# Fitting a nanobody to the strands of a Giardia flavohemoprotein

How does a binder grip a surface where greasy side chains, charges and bare backbone lie side by side? That was the problem posed by this site on the FAD-binding FR-type domain of Giardia intestinalis flavohemoprotein-2. Covering a leucine generally pays, but covering a nearby polar group costs energy unless the binder replaces the water it displaces.

The target sequence was: RQTRTFRVEEKTRVNEVICRFRLVPAKGGASVVQHKPGQYLAIFVRNPELFQHQQIRQYSIMSAPNSAYYEIAVHKDGAGTVSRYLHDHVDTGDLLEVAPPYGDFFLR

The starting nanobody, a VHH of 116 residues, was: QLQLVESGGGLVQAGGSMRLSCAASGSISNDTMGWHRQAPGKQRELVAAIGRLATYYDDSVKGRFTISRDNTKNTVYLQMNSLKVEDTAVYYCARQTYSRSGFSYWGQGTQVTVSS

In silico complex, binder last:
């Protein structure tokens, strides 16, 4: 498994059901693997109080390709879901495990 | 106002072990906490961080250092094993701020000196 530790730099509530998270490497000044349009990030969530096992969820990368950060949009889902947890309990300063961008998208 | 006090530093021979402690004046159970170090003439660097959901280790210390937290004592620890001369530095405990700048609320630091 090839994950890096990221920090939530910004959390913006777009509306009642969508939050945007800007993610940067936990190590200050480090760069990210530049994504291609249409790729996804896998987010790893471990919280034994809420989930018996590590949870992995994929989110589309919303930001334009760059080497500084990723932005993802997270739709608030039903109670008990990982997306609800991210909406309700994950905030600026929290650390997350994130895999490099991936996806079976080809350049256009 | 959160205050942090580092302790546990000292002189140790290469290959040895040492545990640093960071006592907080208040609850840190929901905070991201970090250990930084600064060697003479170098910039302060993040060594390890512990949050609610993940931990971070710098590549230079992975497998040798372990960050942990005891929420009942409001204390963060850094267990340092297989110490090397290049680990010589002042070690600081800090709390993550809620901005892009990273950590604040630094203690006074504790000196770790690794002799060959």
């Amino acid at each position: 498994r090839q994950t890096r530790t990221f920090r939530v730099e910004e959390k913006t509530r777009v509306n009642e059901v969508i939050c945007r998270f800007r993610l940067v490497p936990a190590k200050g000044g480090a760069s990210v693997v530049q994504h291609k349009p249409g790729q996804y990030l896998a987010i790893f969530v471990r919280n034994p109080e809420l989930f018996q096992h590590q949870q992995i969820r994929q989110y589309s990368i919303m930001s334009a390709p760059n080497s500084a950060y990723y932005e993802i949009a997270v739709h608030k889902d039903g109670a008990g879901t990982v997306s609800r947890y991210l909406h309700d309990h994950v905030d600026t300063g929290d650390l997350l495990e994130v895999a490099p961008p991936y996806g079976d998208f080809f350049l256009r | 106002q959160l205050q942090l006090v580092e302790s546990g530093g000292g002189l140790v021979q290469a290959g040895g072990s040492m545990r640093l402690s960071c006592a907080a004046s208040g609850s840190i159970s929901n905070d991201t906490m970090g250990w930084h170090r600064q060697a003479p003439g170098k910039q302060r660097e993040l060594v390890a961080a512990i949050g609610r959901l993940a931990t971070y280790y710098d590549d230079s210390v992975k497998g040798r250092f372990t960050i942990s937290r005891d929420n009942t004592k409001n204390t963060v620890y850094l267990q340092m094993n297989s110490l090397k001369v290049e680990d010589t530095a002042v070690y600081y405990c800090a709390r993550q701020t809620y901005s892009r700048s990273g950590f604040s609320y630094w203690g006074q630091g504790t000196q770790v000196t690794v002799s060959s």

Numbering ran sequentially along each chain, without an antibody scheme. All structures and outcomes were computed predictions, and none was checked by experiment.

At the start, the binder's CDR2 reached from the target's helical Tyr85, across its strands, to its loop residue Lys27. CDR1 and CDR3 lay around target Gly93. Each variant was made from the best design so far, the incumbent, and compared with it.

## Y56A and Y98D

We began with Y56A and Y98D, and the predicted verdict was strongly destabilizing for binding. In CDR2, Tyr56 had rested against target Thr5, Ala26 and Lys27, while Tyr98 in CDR3 had covered target Thr92. Losing both rings plausibly removed useful surface, but the variant could not be placed reliably, and neither replacement could be blamed alone.

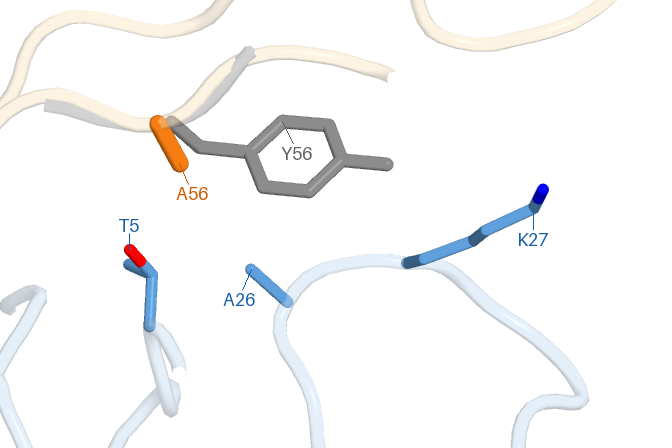
Y56A laid onto the earlier pose, with the old side chain gray, the new one orange, and target Thr5, Ala26 and Lys27 blue. These views use one predicted model apiece and draw its polar contacts as dashes; the discussion ignores those that don't recur across predictions.

## T32N and Q96N

Per the model, T32N with Q96N probably lowered affinity a great deal. Thr32 in CDR1 had hydrogen-bonded to the backbone of target Gly93 and leaned on Leu95. Gln96 in CDR3 had met target Arg7 and Gly93. No dependable pose emerged, perhaps because asparagine lacks both threonine's methyl group and glutamine's reach.

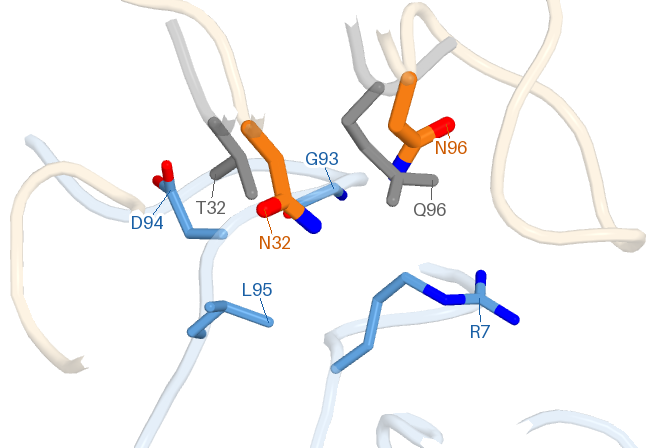
T32N and Q96N beside target Arg7, Gly93, Asp94 and Leu95.

## T32Y and Y56V

After T32Y and Y56V, the modelled interface was plausibly far less stable. Its geometry was uncertain, so we could only reason from the old contacts. Tyrosine may have crowded the spot by target Gly93 and Leu95, while valine was probably too short to span target Thr5, Ala26 and Lys27.

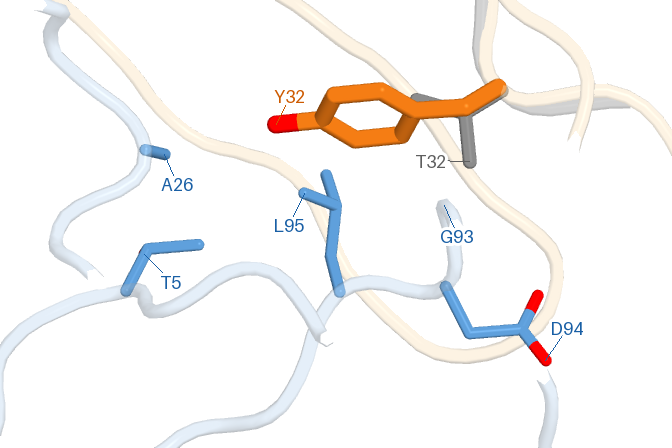
T32Y laid onto the earlier pose, near target Gly93, Asp94 and Leu95.

## R52Y and Y98F

The binder carrying R52Y and Y98F fell far below the incumbent in predicted binding. Arg52 in CDR2 had formed a salt bridge with target Asp94 and a hydrogen bond to the backbone of His89. Tyrosine could not supply that charge, and Y98F removed a hydroxyl from the ring beside target Thr92. Without a trustworthy pose, their effects stayed entangled.

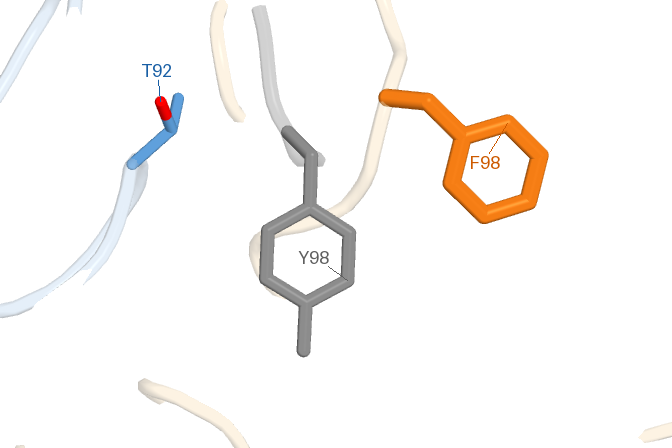
Y98F laid onto the earlier pose, beside target Thr92.

## I50P and R100A

Upon I50P and R100A, the complex was predicted to form far less readily. Ile50 in CDR2 had only grazed target Leu95, as Arg100 in CDR3 had target Arg7, so contacts hardly explained the failure to find a clear pose. Proline, which lacks a backbone NH, may have distorted the base of CDR2.

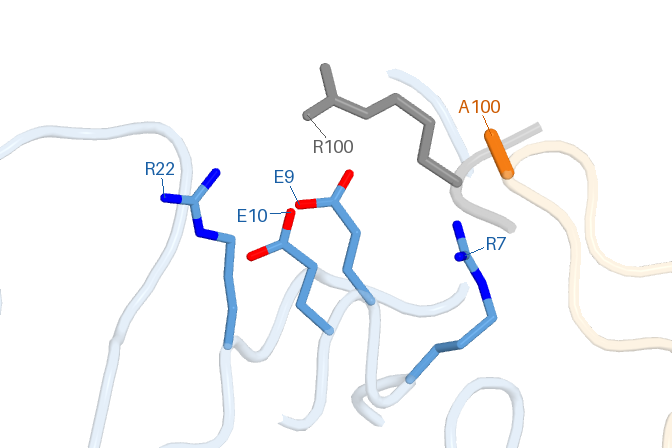
R100A with target Arg7, Glu9, Glu10 and Arg22.

## R52A and F103K

R52A and F103K in the binder were expected to lower affinity sharply. Alanine could not keep the arginine's links to target His89 and Asp94, and no convincing arrangement took their place. Phe103 in CDR3 had made no lasting target contact, so lysine there may have acted through loop shape or charge, if at all.

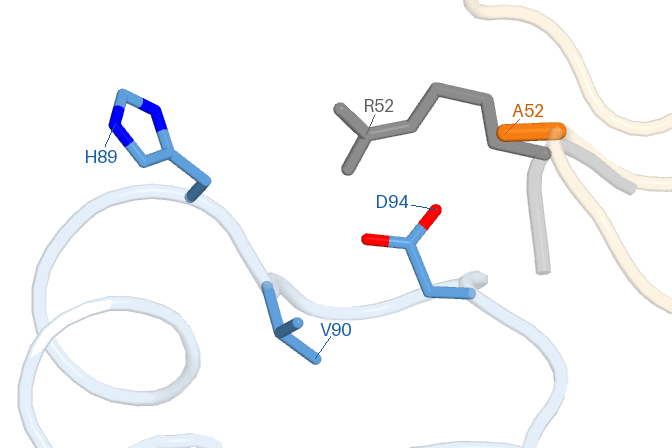
R52A laid onto the earlier pose, near target His89, Val90 and Asp94.

## L53I and Q96H

For L53I with Q96H, the computed verdict was heavily destabilizing for binding. Leu53 in CDR2 had lain against target Tyr85, and the binder's Gln96 against target Arg7 and Gly93. Isoleucine branches closer to the backbone and histidine is stiffer than glutamine, so either might have fitted poorly, though the new contacts were unresolved.

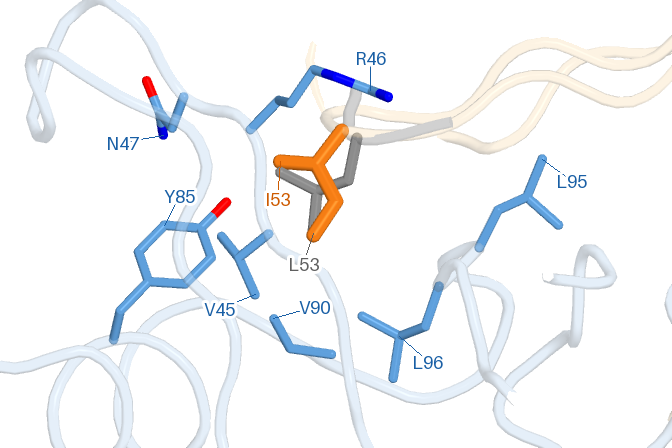
L53I among target Val45, Asn47, Tyr85, Val90 and Leu96.

## A54R and R100K

According to the model, A54R with R100K probably cut affinity severely. Ala54 in CDR2 had nestled against target Leu95 and Leu96, a nonpolar spot that seemed ill suited to a long, charged arginine. R100K kept its charge and looked milder, but it was not tested alone, and the variant had no settled position.

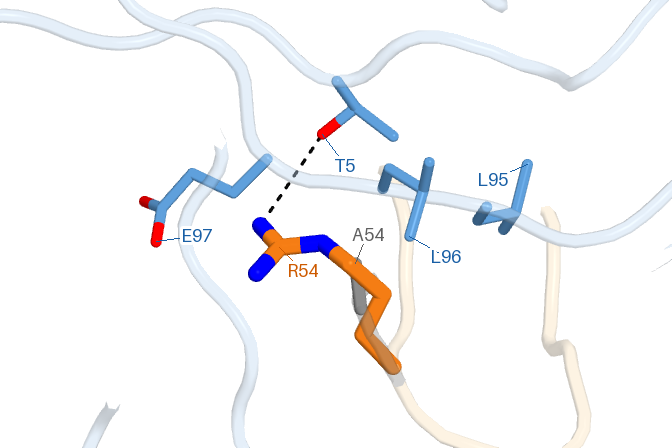
A54R beside target Thr5, Leu95, Leu96 and Glu97.

## I50F and Y56S

The predicted interface after I50F and Y56S was plausibly much less stable. Serine gave up the ring that had covered target Thr5, Ala26 and Lys27, while phenylalanine added bulk where isoleucine had merely brushed target Leu95. No reliable pose resulted, and the starting design remained the incumbent.

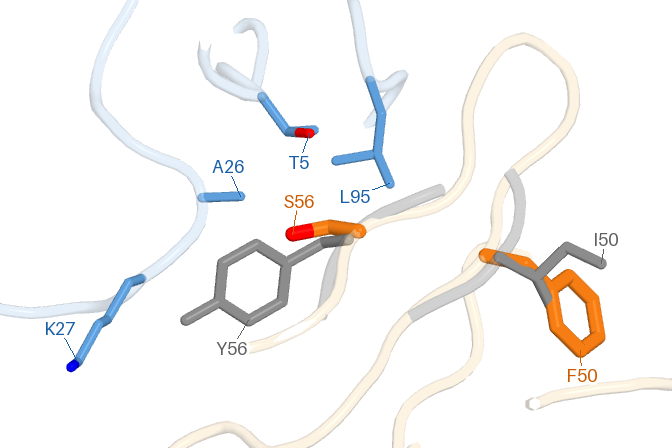
Y56S and I50F with target Thr5, Ala26, Lys27 and Leu95.

## D31Y and Y98R

The binder carrying D31Y and Y98R outperformed the incumbent in predicted binding, and both replacements were carried forward. Where the binder's Tyr98 had simply rested on target Thr92, Arg98 hydrogen-bonded to that residue's backbone. Arginine is a flexible donor well suited to a loop carbonyl, which may explain the gain. Position 31 in CDR1 had no steady target contact before or after, but an indirect contribution remained possible.

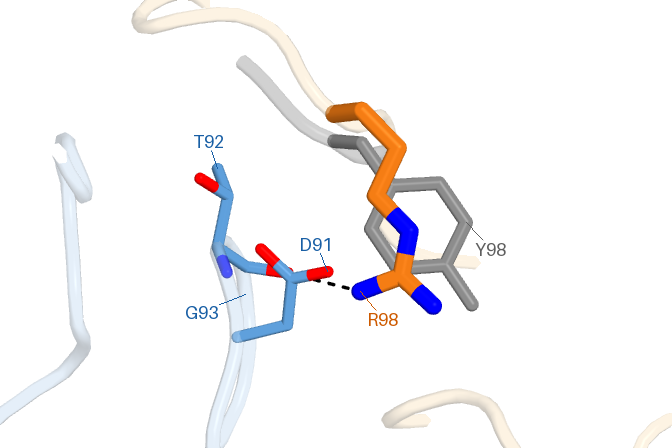
Y98R beside target Asp91, Thr92 and Gly93.

## A49F and R100Y

With A49F and R100Y, the modelled complex formed much less readily. Ala49 in CDR2 had just skimmed target Leu95, and the binder's Arg100 by now had no regular partner on the target. Lost contacts therefore explained little. The pose became uncertain, possibly because a ring at position 49 disturbed the nanobody's own packing.

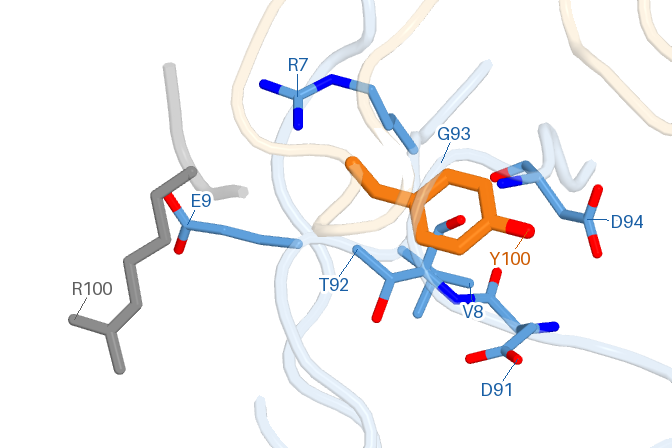
R100Y laid onto the earlier pose, near target Arg7, Glu9 and Thr92.

## Q96F and T97S

Q96F and T97S in the binder were expected to raise affinity, and this variant became the incumbent. Gln96 had by then been touching only target Gly93, whereas Phe96 lay against target Arg7, Thr92 and Gly93. Glycine leaves its backbone open to a flat ring, which plausibly helped. Next door in CDR3, Ser97 lost threonine's faint contacts with target Thr92 and Gly93, and its share of the outcome was unknown.

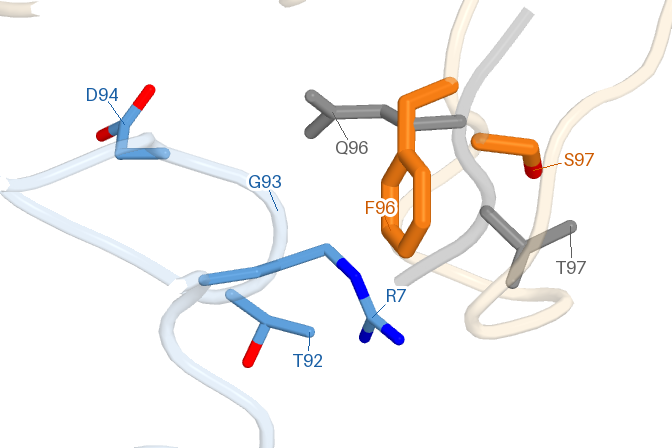
Q96F and T97S with target Arg7, Thr92, Gly93 and Asp94.

## T55Q and Y56Q

On T55Q with Y56Q, the predicted verdict was severely destabilizing for binding. Thr55 in CDR2 had hydrogen-bonded to target Thr5 through its backbone, which glutamine could in principle also do. Losing threonine's strand-favoring shape, or the neighboring ring over target Thr5, Ala26 and Lys27, may have been what left the binder without a clear seat.

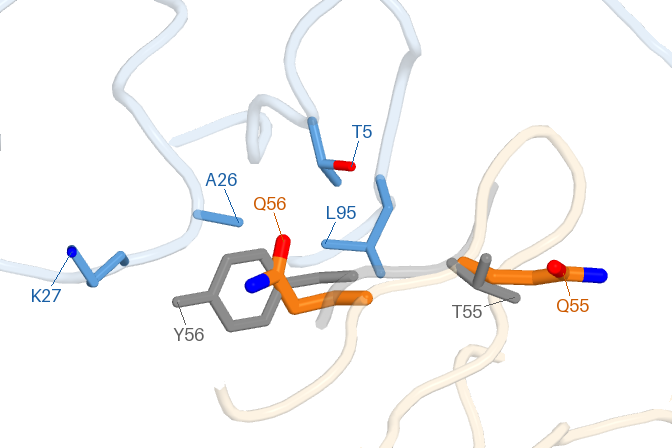
Y56Q and T55Q beside target Thr5, Ala26, Lys27 and Leu95.

## R52L and F96Q

Per the model, R52L with F96Q probably left affinity about the same, so the incumbent stayed. Leu52 gave up the links to target His89 and Asp94 but made a backbone hydrogen bond to target Asn47. Gln96 touched target Gly93 and hydrogen-bonded to Asp94 and the Thr92 backbone, while the binder's Thr32 lost its bond to target Gly93. The new bonds apparently offset the losses, suggesting that the salt bridge was replaceable.

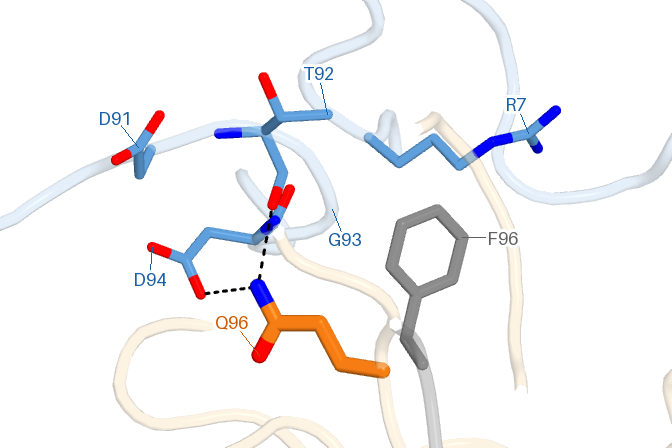
F96Q with target Arg7, Asp91, Thr92, Gly93 and Asp94.

## F96L and S97G

After F96L and S97G, the computed interface was plausibly less stable. Leu96 still met target Arg7 and Gly93 but no longer reached Thr92, and Gly97 made only glancing contact with target Thr92 and Gly93. Reduced coverage, a floppier CDR3, or both could have been responsible.

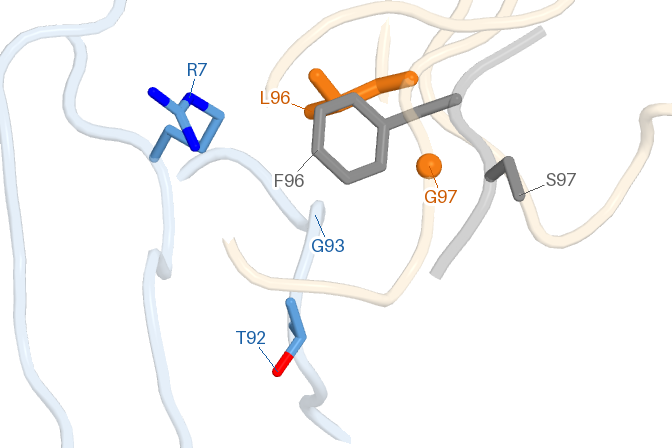
F96L and S97G beside target Arg7, Thr92 and Gly93.

## F96L and R98K

The binder carrying F96L and R98K underperformed the incumbent in predicted binding. Leu96 again lost target Thr92. Arg98 had leaned on target Asp91 and bonded to the Thr92 backbone, whereas Lys98 only grazed Thr92, so charge alone did not preserve those contacts. Two setbacks sharing F96L cast suspicion on leucine without isolating it.

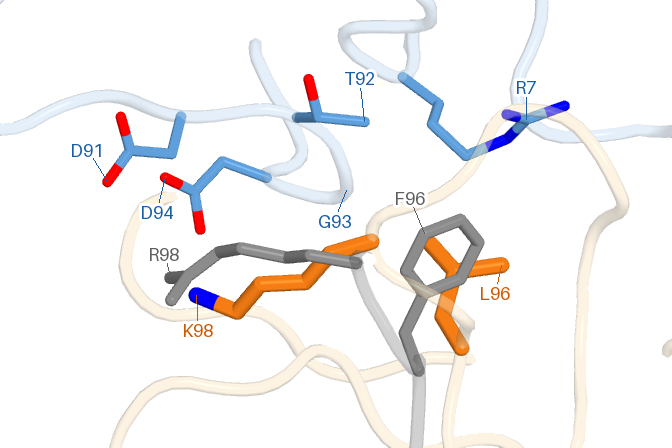
F96L and R98K with target Arg7, Asp91, Thr92 and Gly93.

## R100S and F103W

Upon R100S and F103W, the complex was predicted to form more readily, and both replacements were kept. Neither CDR3 position held a steady target contact before or after, so the contacts did not explain the gain. A change in the loop's preferred shape was one possibility.

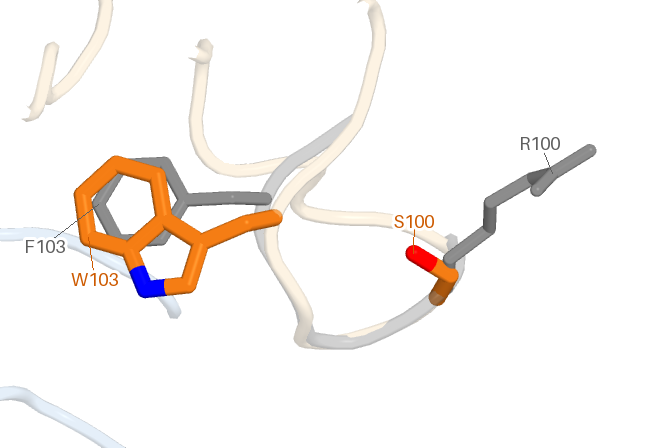
R100S and F103W, with no target residue close enough to be drawn.

## T32W and R98Y

T32W and R98Y in the binder were expected to lower affinity greatly. Tryptophan was probably too large for threonine's place by target Gly93 and Leu95, although no credible pose could confirm it. The binder's Arg98, by then only brushing target Asp91, Thr92 and Asp94, reverted to a tyrosine that the starting design had accommodated, making T32W the likelier culprit.

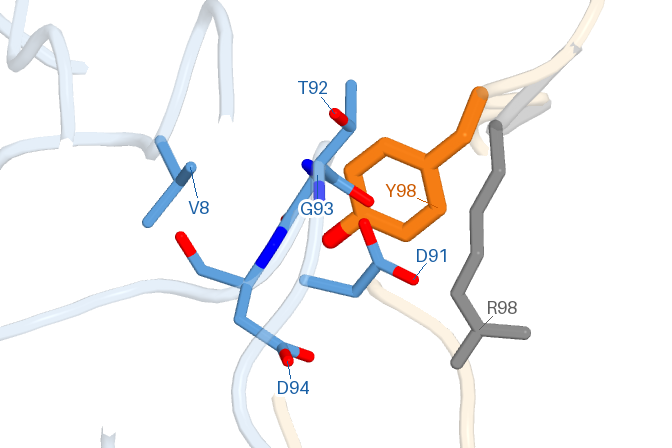
R98Y laid onto the earlier pose, near target Asp91, Thr92 and Asp94.

## The resulting design and what this target wanted

The best design carried D31Y, Q96F, T97S, Y98R, R100S and F103W. Its predicted binding was far better than that of the start, and its interface was modelled with moderate confidence.

Its sequence was: QLQLVESGGGLVQAGGSMRLSCAASGSISNYTMGWHRQAPGKQRELVAAIGRLATYYDDSVKGRFTISRDNTKNTVYLQMNSLKVEDTAVYYCARFSRSSSGWSYWGQGTQVTVSS

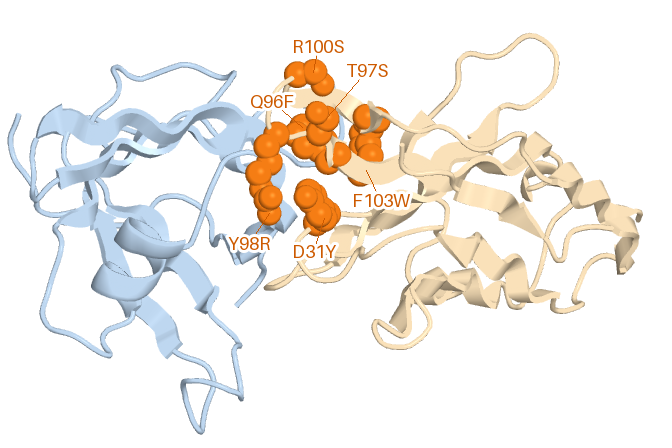
The whole final complex, with the target pale blue, the binder pale orange, and side chains that differ from the start as orange spheres.

The predictions favored keeping the binder's CDR2 intact. That meant nonpolar Leu53 against target Tyr85, small Ala54 against target Leu95 and Leu96, and the Thr55 backbone bonded to target Thr5. Aromatic Tyr56 covered target Thr5, Ala26 and Lys27, and acidic Asp58 paired with that lysine. Arg52 engaged target His89 and Asp94, although leucine did about as well when accompanied by Gln96. In CDR1, compact, hydroxyl-bearing Thr32 suited target Gly93 and Leu95.

In CDR3, the predictions favored phenylalanine at position 96, over target Arg7 and Gly93, and arginine at 98, although its hydrogen bond did not persist in the best design. Because replacements always came in pairs, advice on single positions remained an inference. With that caution, the predictions argued against bulk at binder positions 32, 49 and 54, proline or a ring at 50, leucine at 96, and giving up the ring at 56.